# Side-chain replacements in a nanobody against G/U mismatch-specific DNA glycosylase

The target was the G/U mismatch-specific DNA glycosylase from Pseudomonadota.

Target sequence: MSEGLDDILAPQLDVVFCGINPGVTAAAQGHHFAGRGNRFWRTLHLAGFTSHQLQPEQDQDILRHGCGLTAVVQRPTARADQLSAHEFVAAAAAFEQKIAGIAPRFVAFLGKAAYCALSDQRDAAWGPQPKTFGNAAVWVLPNPSGRNRGFSLEQLVAEYSQLYVALGARLF

Starting nanobody, numbered sequentially along the chain: EVQLVESGGGLVQPGRSLTLSCAASGFSVSDFIMGWYRQAPGKQRELVAAIFNTAILYADSVKGRFTISRDNAKNSIYLQMNSLRPEDTALYYCAAGNIPGGLEYWGQGTQVTVSS

A model of the two together, with the target as the first chain:
């Protein structure tokens, strides 16, 4: 039985979206953000990244939109807080090497927790960060989970659209 | 046929204001990232401002002085430029594109000159 969820990556993507680790539903189905109530695919479409809303079963198609998907830790859990700090720290160096090898223009962390832990910071602002990660520019986005009650769908779309506009401005 | 037509450029004194307009045809401005870029002689073209949905991005050098806006009914974008400085002198371009759609459109530009 697979214990993880395969990355969706290619060299030189415009942005790689990075979660902490897979949810158990996503891992069991073999598709990113397949969990009930997750707003990632709808948010990505409404923010402009994809021409139509992808279903989780179509997650590989994100590559055609210049985007990739990964996680810092591959072991799935029901909740991210079930991931031990040691397990996260142990994965961090390999993860940075993976990002450097892919060389995306941006890494977009989905939530502050993973980025703050990787960068040894107590907090970070939403949006662009002053430091690179694996030589990629860094953006911090709200977690698209339906459990994130701090952000409505409209607020998620607004935050994700800022990255989309930043990417466009750099590619013109 | 897609066209972007800039207007509103001119010669102004430092500290004055100008409004640039960009009329689009052949597509809806609401469907693309729309932006203003500028290029001074001998320099690289640089971003001034961009808009998509409610998201707006400004270059640091113009924040607080310039405002981009979009009027979907007129299929146009605007750049309100306040407190103009001599370093704002450049050819200003309207641009449109999608990612990763590969569609990139540029206008021919409108000259802004800020001088005593």
């Amino acid at each position: 039985m697979s214990e993880g969820l395969d990355d969706i990556l290619a060299p030189q993507l415009d942005v790689v979206f990075c979660g902490i680790n897979p949810g158990v539903t996503a891992a069991a189905q073999g598709h990113h953000f397949a969990g009930r109530g997750n707003r990632f695919w709808r948010t990505l479409h409404l923010a402009g990244f994809t021409s139509h809303q992808l279903q989780p079963e179509q997650d590989q198609d994100i590559l055609r939109h210049g985007c990739g998907l990964t996680a810092v830790v591959q072991r799935p859990t029901a909740r991210a807080d079930q991931l031990s700090a040691h397990e996260f720290v142990a994965a961090a160096a390999a993860f940075e090497q993976k990002i450097a090898g892919i060389a995306p223009r941006f890494v977009a962390f989905l939530g502050k927790a993973a980025y703050c832990a990787l960068s040894d910071q107590r907090d970070a602002a939403w949006g662009p960060q002053p430091k690179t990660f694996g030589n990629a520019a860094v953006w911090v986005l709200p977690n698209p989970s339906g459990r994130n009650r701090g952000f409505s769908l409209e607020q998620l779309v607004a935050e994700y659209s800022q990255l989309y506009v930043a990417l466009g401005a750099r590619l013109f | 046929e897609v066209q972007l037509v800039e207007s509103g450029g001119g010669l102004v004194q430092p500290g004055r204001s100008l409004t640039l307009s960009c009329a689009a045809s052949g597509f809806s401005v609401s469907d693309f990232i729309m932006g203003w870029y500028r290029q001074a002689p001998g320099k690289q073209r640089e971003l001034v401002a961009a808009i998509f949905n409610t998201a707006i991005l400004y270059a640091d050098s113009v924040k607080g002085r310039f405002t981009i806006s979009r009027d979907n009914a007129k299929n146009s974008i605007y750049l309100q430029m306040n407190s103009l400085r001599p370093e704002d002198t450049a050819l200003y371009y309207c641009a449109a594109g999608n990612i990763p759609g590969g569609l990139e459109y540029w206008g021919q530009g409108t000259q802004v000159t800020v001088s005593s």

Every structure and binding outcome here was predicted, and none was measured.

1. The first mutant put phenylalanine in place of both Asn53 and Leu57 in the binder's CDR2. Asn53 had hydrogen-bonded to the backbone of target Leu46, and Leu57 had rested on target Val165 and Ala166. Were the pair adopted, the prediction ran, the target would be held far more weakly, so the start remained the working design. No reliable bound structure emerged. A phenyl ring cannot make asparagine's hydrogen bond, and either ring may have been too bulky.

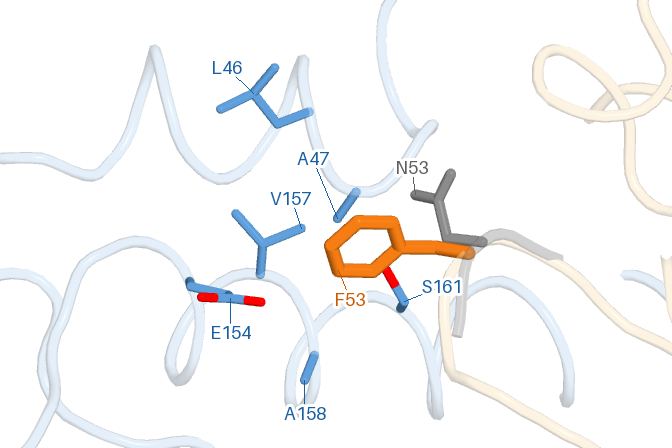
Phenylalanine (orange) in place of binder Asn53 (gray), with target residues including Leu46, Val157 and Ser161 in blue. In every panel, a dashed line is a polar contact in that particular model; a bond that most other predictions lack is treated as absent in the text.

2. Next came tryptophan in place of Phe52 and asparagine in place of Ile56, both in CDR2. Phe52 had lain against target Gly48, Tyr164 and Val165, while Ile56 only grazed target Gln162. The replacements made for an essentially unchanged binder in the prediction and were not kept. Trp52 retained the old contacts, reached target Ala47 and Ser161, and hydrogen-bonded to the Ala47 backbone. Binder Asn98, however, lost its hydrogen bond to target Tyr164, so gain and loss may have cancelled.

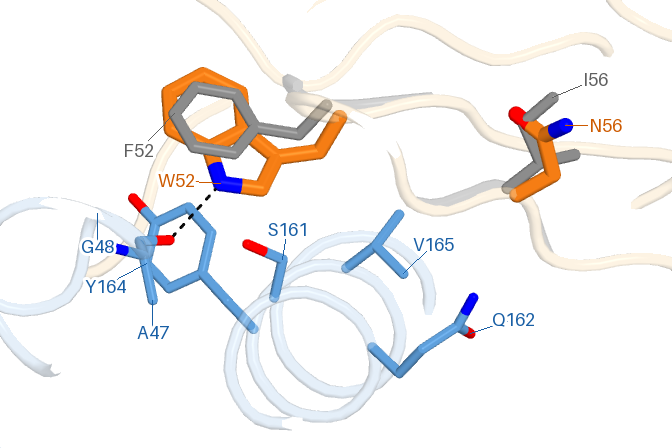
Tryptophan in place of binder Phe52 and asparagine in place of Ile56, with target Ala47, Gln162 and Tyr164.

3. This mutant had threonine in place of Ser28 in CDR1 and serine in place of Ile56. Ser28 had made no lasting contact, and Ile56 had just brushed target Gln162. The mutant won on predicted affinity and became the working design. Thr28 likewise found no stable partner, and Ser56 brushed the same glutamine, so the contacts did not explain the gain.

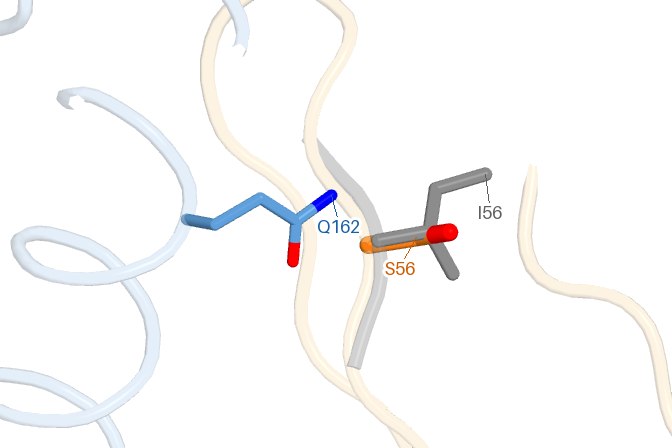
Serine in place of binder Ile56, beside target Gln162.

4. Valine went in place of Leu57, and leucine in place of Ile99 in CDR3. Leu57 had touched target Val165. Ile99 had nestled against target Tyr164, Leu167, Gly168 and Leu171, its backbone hydrogen-bonded to the tyrosine. With these adopted, the target was expected to be held about as tightly, and the working design stood. Leu99 preserved those contacts, Val57 touched target Val165 and Ala166, and binder Leu103 took over from Glu104 against target Phe172. This helical face apparently accepted modest reshaping of aliphatic side chains.

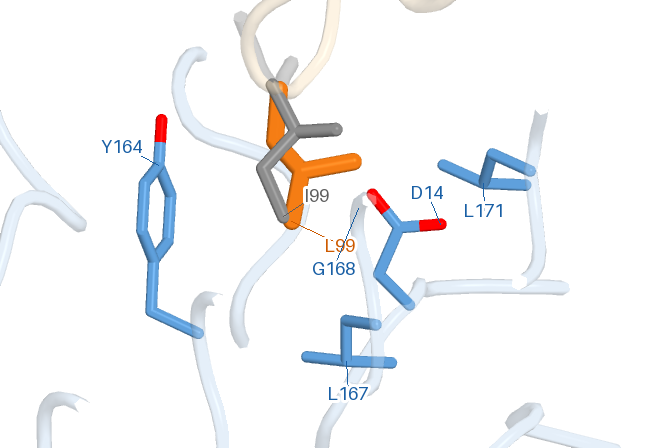
Leucine in place of binder Ile99, with target Tyr164, Leu167, Gly168 and Leu171.

5. Isoleucine in place of Asn53 was paired with phenylalanine in place of Gly97 in CDR3. In the working design, Asn53 hydrogen-bonded to both Ser161 and the Leu46 backbone of the target, while Gly97 scarcely reached target Phe172. The pair made for a much worse predicted binder and was dropped. The complex could not be modelled with confidence. Losing asparagine's polar amide was a plausible cause, although the new ring could have contributed.

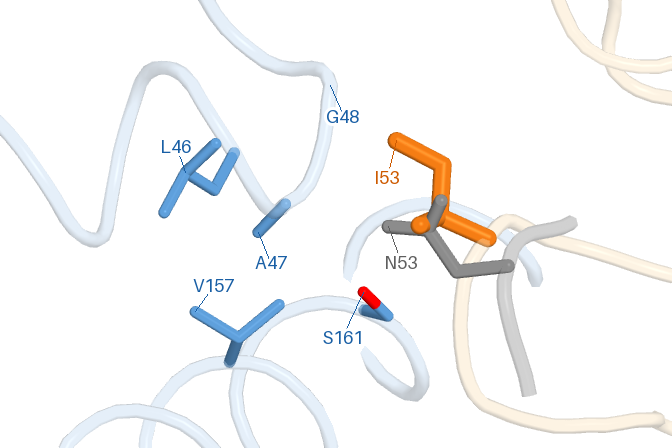
Isoleucine in place of binder Asn53, overlaid on the earlier pose near target Leu46 and Ser161.

6. Phenylalanine went in place of both Gly97 and Glu104 in CDR3. The glycine had skimmed target Phe172, and the glutamate had leaned on it. Against the working design, this mutant won on computed affinity, and both replacements were carried forward. Both rings met Phe172, the target's last residue, probably giving it better nonpolar cover than a glycine and an acid could. Binder Pro100 also exchanged target His65 for Thr50, Ser51 and Tyr164, while Asn98 lost its hydrogen bond to target Tyr164 and Ile99 left target Gly168. Neither ring could be credited alone.

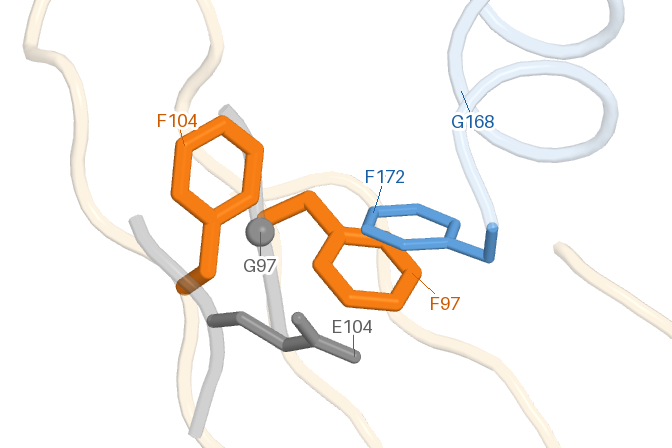
Phenylalanines in place of binder Gly97 and Glu104, with target Gly168 and Phe172.

7. CDR3 next received leucine in place of Phe97 and alanine in place of Pro100. Phe97 had sat against target Phe172, and Pro100 against target Phe49, Thr50, Ser51 and Tyr164. The target was predicted to be held far more weakly should these be adopted, and they were not. Leu97 contacted target Leu171 instead, and Ala100 only grazed the target loop at Gly48, Thr50 and Ser51. Loss of the aromatic pairing, of proline's rigidity, or of both may have unseated CDR3.

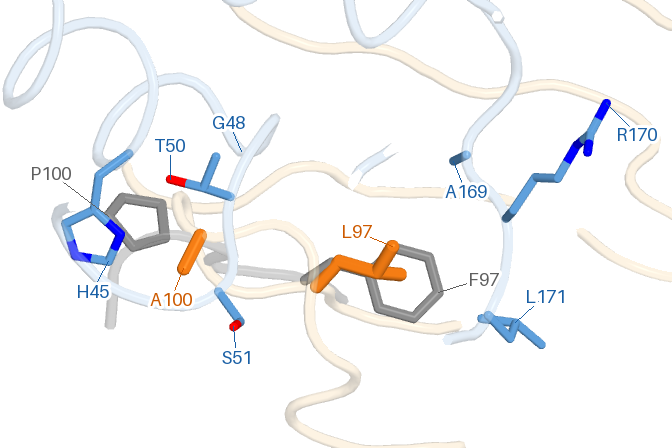
Alanine in place of binder Pro100 and leucine in place of Phe97, with the earlier binder overlaid on the mutant's pose near target Thr50, Ser51 and Leu171.

8. Tyrosine in place of Phe32 in CDR1 came with phenylalanine in place of Leu57. Phe32 had no regular partner on the target, whereas Leu57 lay on target Val165. These made for a far worse binder by prediction and were set aside. No dependable pose was found. Phe57 had now appeared in two such mutants, which suggested that a ring fitted poorly against the helix there, though it was never tested alone.

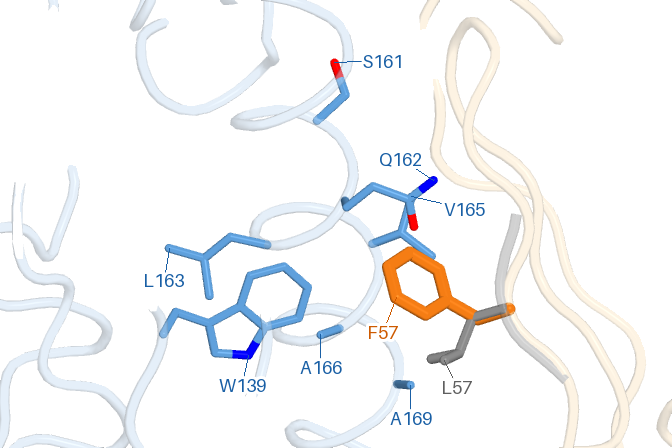
Phenylalanine in place of binder Leu57, overlaid on the earlier pose near target Gln162, Val165 and Ala166.

9. This mutant carried tyrosine in place of Phe52 and glutamate in place of Phe104. Phe52 had covered target Ala47, Gly48 and Tyr164, and Phe104 had flanked target Phe172. It lost heavily to the working design on predicted affinity. Its placement on the target was uncertain. The added hydroxyl may have lacked room or a partner, and the glutamate removed a ring that binder Phe97 may have needed alongside it.

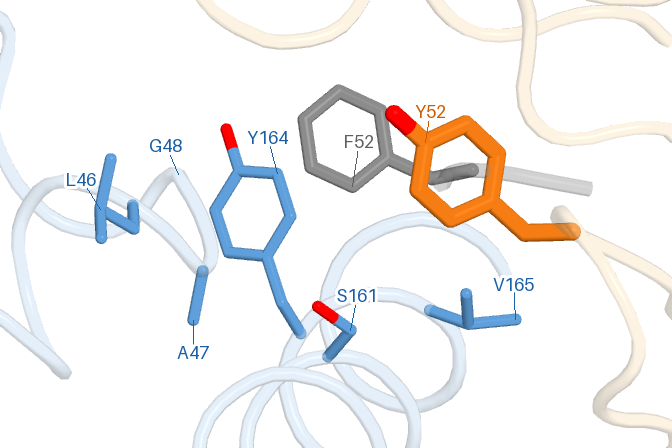
Tyrosine in place of binder Phe52, with target Ala47, Gly48 and Tyr164.

10. Methionine went in place of both Ile33 in CDR1 and Asn53. Ile33 had touched target Tyr164, and Asn53 had made its hydrogen bonds to target Leu46 and Ser161. Adopting them was expected to loosen the hold on the target greatly, so the working design stayed. Neither methionine kept a consistent contact in the new model. These long, flexible chains probably could not stand in for a compact branched residue and a hydrogen-bonding amide.

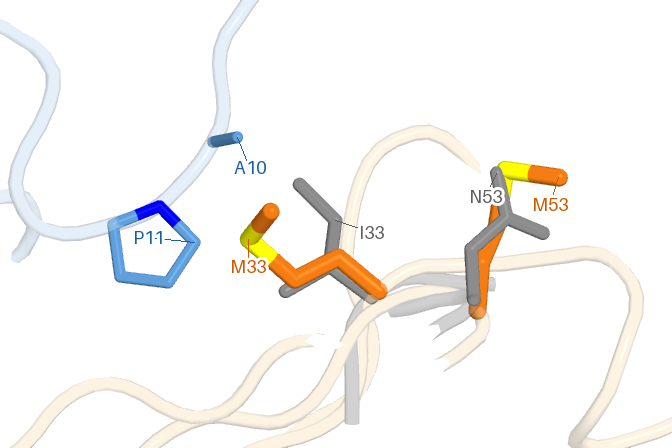
Methionines in place of binder Ile33 and Asn53, with the earlier binder overlaid on the mutant's pose and target Ala10 and Pro11 drawn.

11. Valine in place of Ala55 in CDR2 was combined with aspartate in place of Pro100. Ala55 had fitted against target Ser161 and Gln162, and Pro100 against the target's Phe49 to Ser51 loop and Tyr164. The combination made for a much poorer predicted binder and was discarded. With no trustworthy pose, the cause remained a guess. Valine may have crowded the helix, or aspartate may have put a charge where a nonpolar ring had been sheltered.

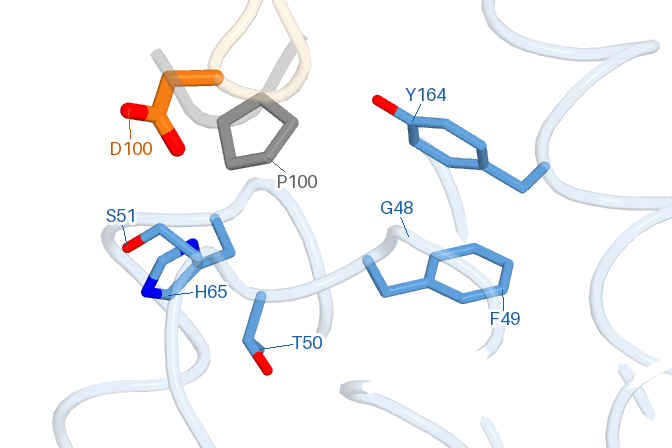
Aspartate in place of binder Pro100, with target Phe49, Thr50, Ser51 and Tyr164.

12. A single replacement, isoleucine in place of Ser56, restored the starting residue in CDR2. The serine had made only glancing contact with target Gln162. The mutant came out ahead on modelled affinity and became the working design. Ile56 had no persistent target contact, so the interface offered no explanation. The result also cautioned against crediting serine for the gain in mutant 3.

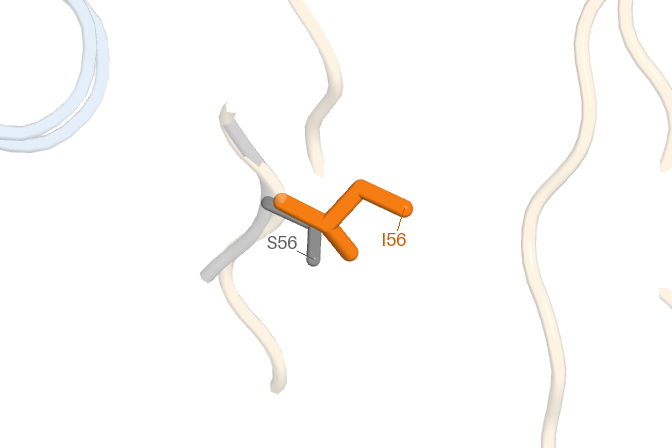
Isoleucine in place of binder Ser56, with no target residue near enough to draw.

13. Valine went in place of Ile99 and aspartate in place of Phe104. Ile99 had lain on target Tyr164, Leu167 and Leu171, with its backbone bonded to the tyrosine, and Phe104 had met target Phe172. Were these adopted, the predicted grip on the target would be far weaker, so neither was kept. Val99 touched target Tyr164, Leu167 and Gly168 but lost Leu171 and the hydrogen bond. Asp104 found no stable contact, and binder Pro100 slipped off target Phe49 and Thr50. A shorter branch and an acid probably left CDR3 too little hydrophobic surface.

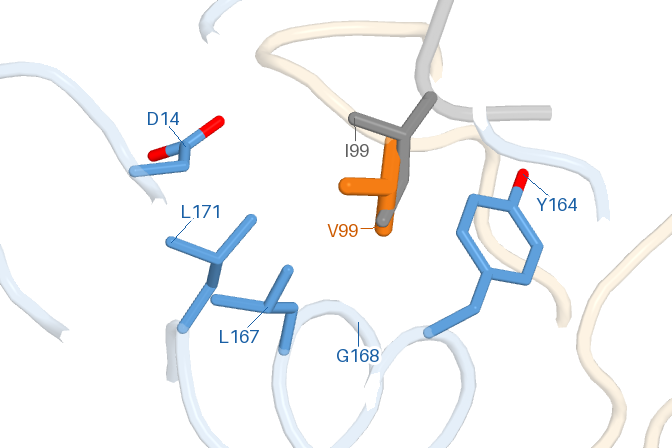
Valine in place of binder Ile99, with target Tyr164, Leu167, Gly168 and Leu171.

14. Isoleucine in place of Phe52 accompanied threonine in place of Pro100. Both old residues had touched target Tyr164, with Phe52 also on target Ala47 and Gly48, and Pro100 on the adjoining loop. The pair made for a far weaker binder in the calculation and was left behind. No convincing complex was obtained. Branched side chains may have been poor substitutes for a flat ring and a rigid proline, but their effects could not be separated.

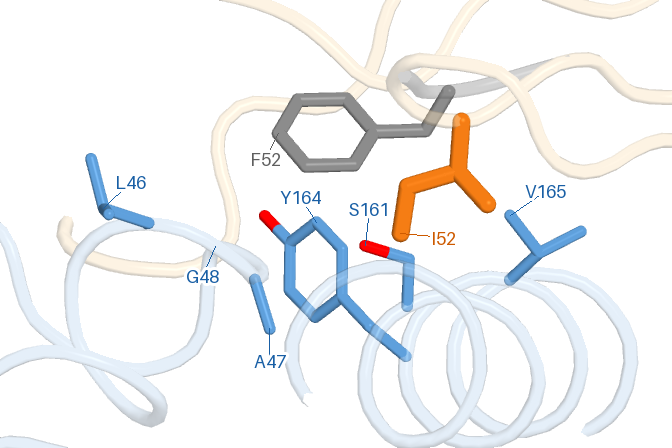
Isoleucine in place of binder Phe52, overlaid on the earlier pose near target Ala47, Gly48 and Tyr164.

15. Tyrosine in place of Phe52 returned, now with arginine in place of Leu57. Phe52 had contacted target Ala47, Gly48 and Tyr164, and Leu57 target Val165. Against the working design, the mutant lost by a wide margin on predicted affinity. It had no well-defined binding mode. A long, charged arginine seemed ill suited to a valine surface, and the tyrosine, shared with mutant 9, remained suspect too.

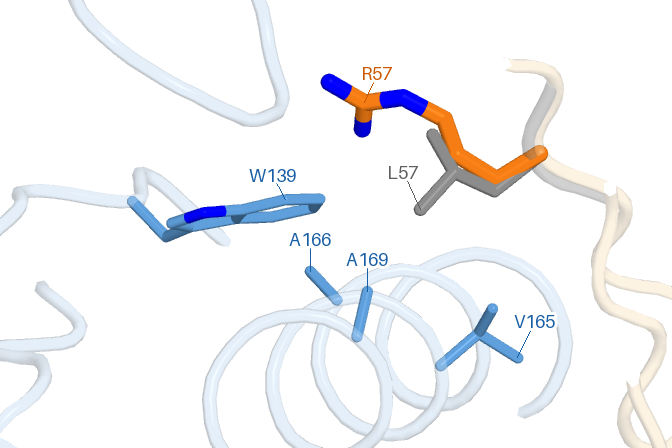
Arginine in place of binder Leu57, overlaid on the earlier pose near target Val165, Ala166 and Ala169.

16. Valine went in place of Ile33 and tyrosine in place of Leu57, whose partners had been target Tyr164 and Val165, respectively. With both adopted, the target was expected to be held much more weakly, and the working design was retained. Val33 touched target Tyr164 and Val165, Tyr57 lay on target Ala166 instead of Val165, and binder Phe97 gained target Gly168. These contacts did not readily explain so large a drop, though it fitted the pattern of other mutants with a ring at position 57.

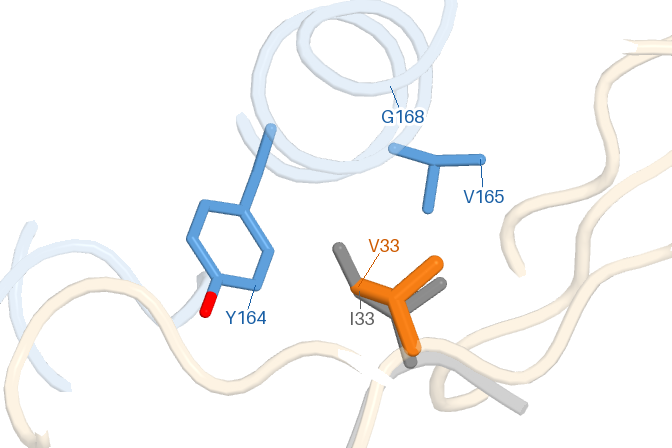
Valine in place of binder Ile33, with target Tyr164, Val165 and Gly168.

The best design overall was mutant 12, which differed from the start by threonine in place of Ser28 and phenylalanine in place of both Gly97 and Glu104. Its interface was modelled with confidence, and it was predicted to bind far better than the start.

Final sequence: EVQLVESGGGLVQPGRSLTLSCAASGFTVSDFIMGWYRQAPGKQRELVAAIFNTAILYADSVKGRFTISRDNAKNSIYLQMNSLRPEDTALYYCAAFNIPGGLFYWGQGTQVTVSS

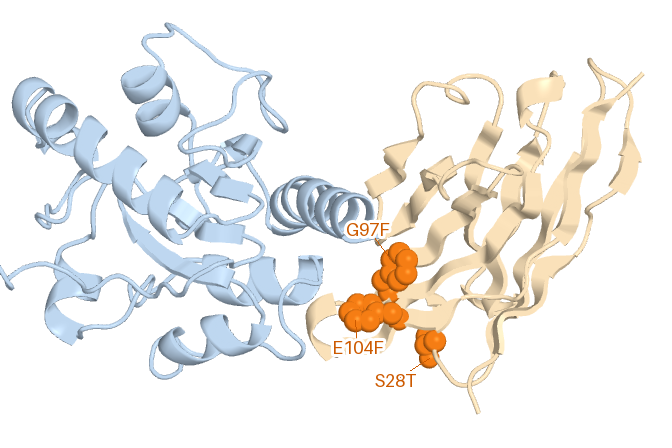
The final complex, with the target pale blue, the binder pale orange and the side chains that differ from the start as orange spheres.

The predictions favored a mostly nonpolar binder surface laid along the target helix around Tyr164 and extending to Phe172. In CDR3, that meant phenylalanines together at 97 and 104, joining framework Tyr37 around target Phe172. It also meant isoleucine or leucine at 99, with its backbone bonded to target Tyr164, and proline at 100 against the target's Phe49 to Ser51 loop. In CDR2, they favored phenylalanine or tryptophan at 52, a hydrogen-bonding asparagine at 53, a small alanine at 55, and leucine or valine at 57. Binder Ile33 and framework Leu47 completed the surface, against target Tyr164 and Ala169, respectively.

The predictions disfavored mutants with rings or arginine at 57, hydrophobic residues at 53, tyrosine or isoleucine at 52, a substitute for proline at 100, or an acid in place of Phe104. Each of those came with a second replacement, so the evidence against any one of them was circumstantial.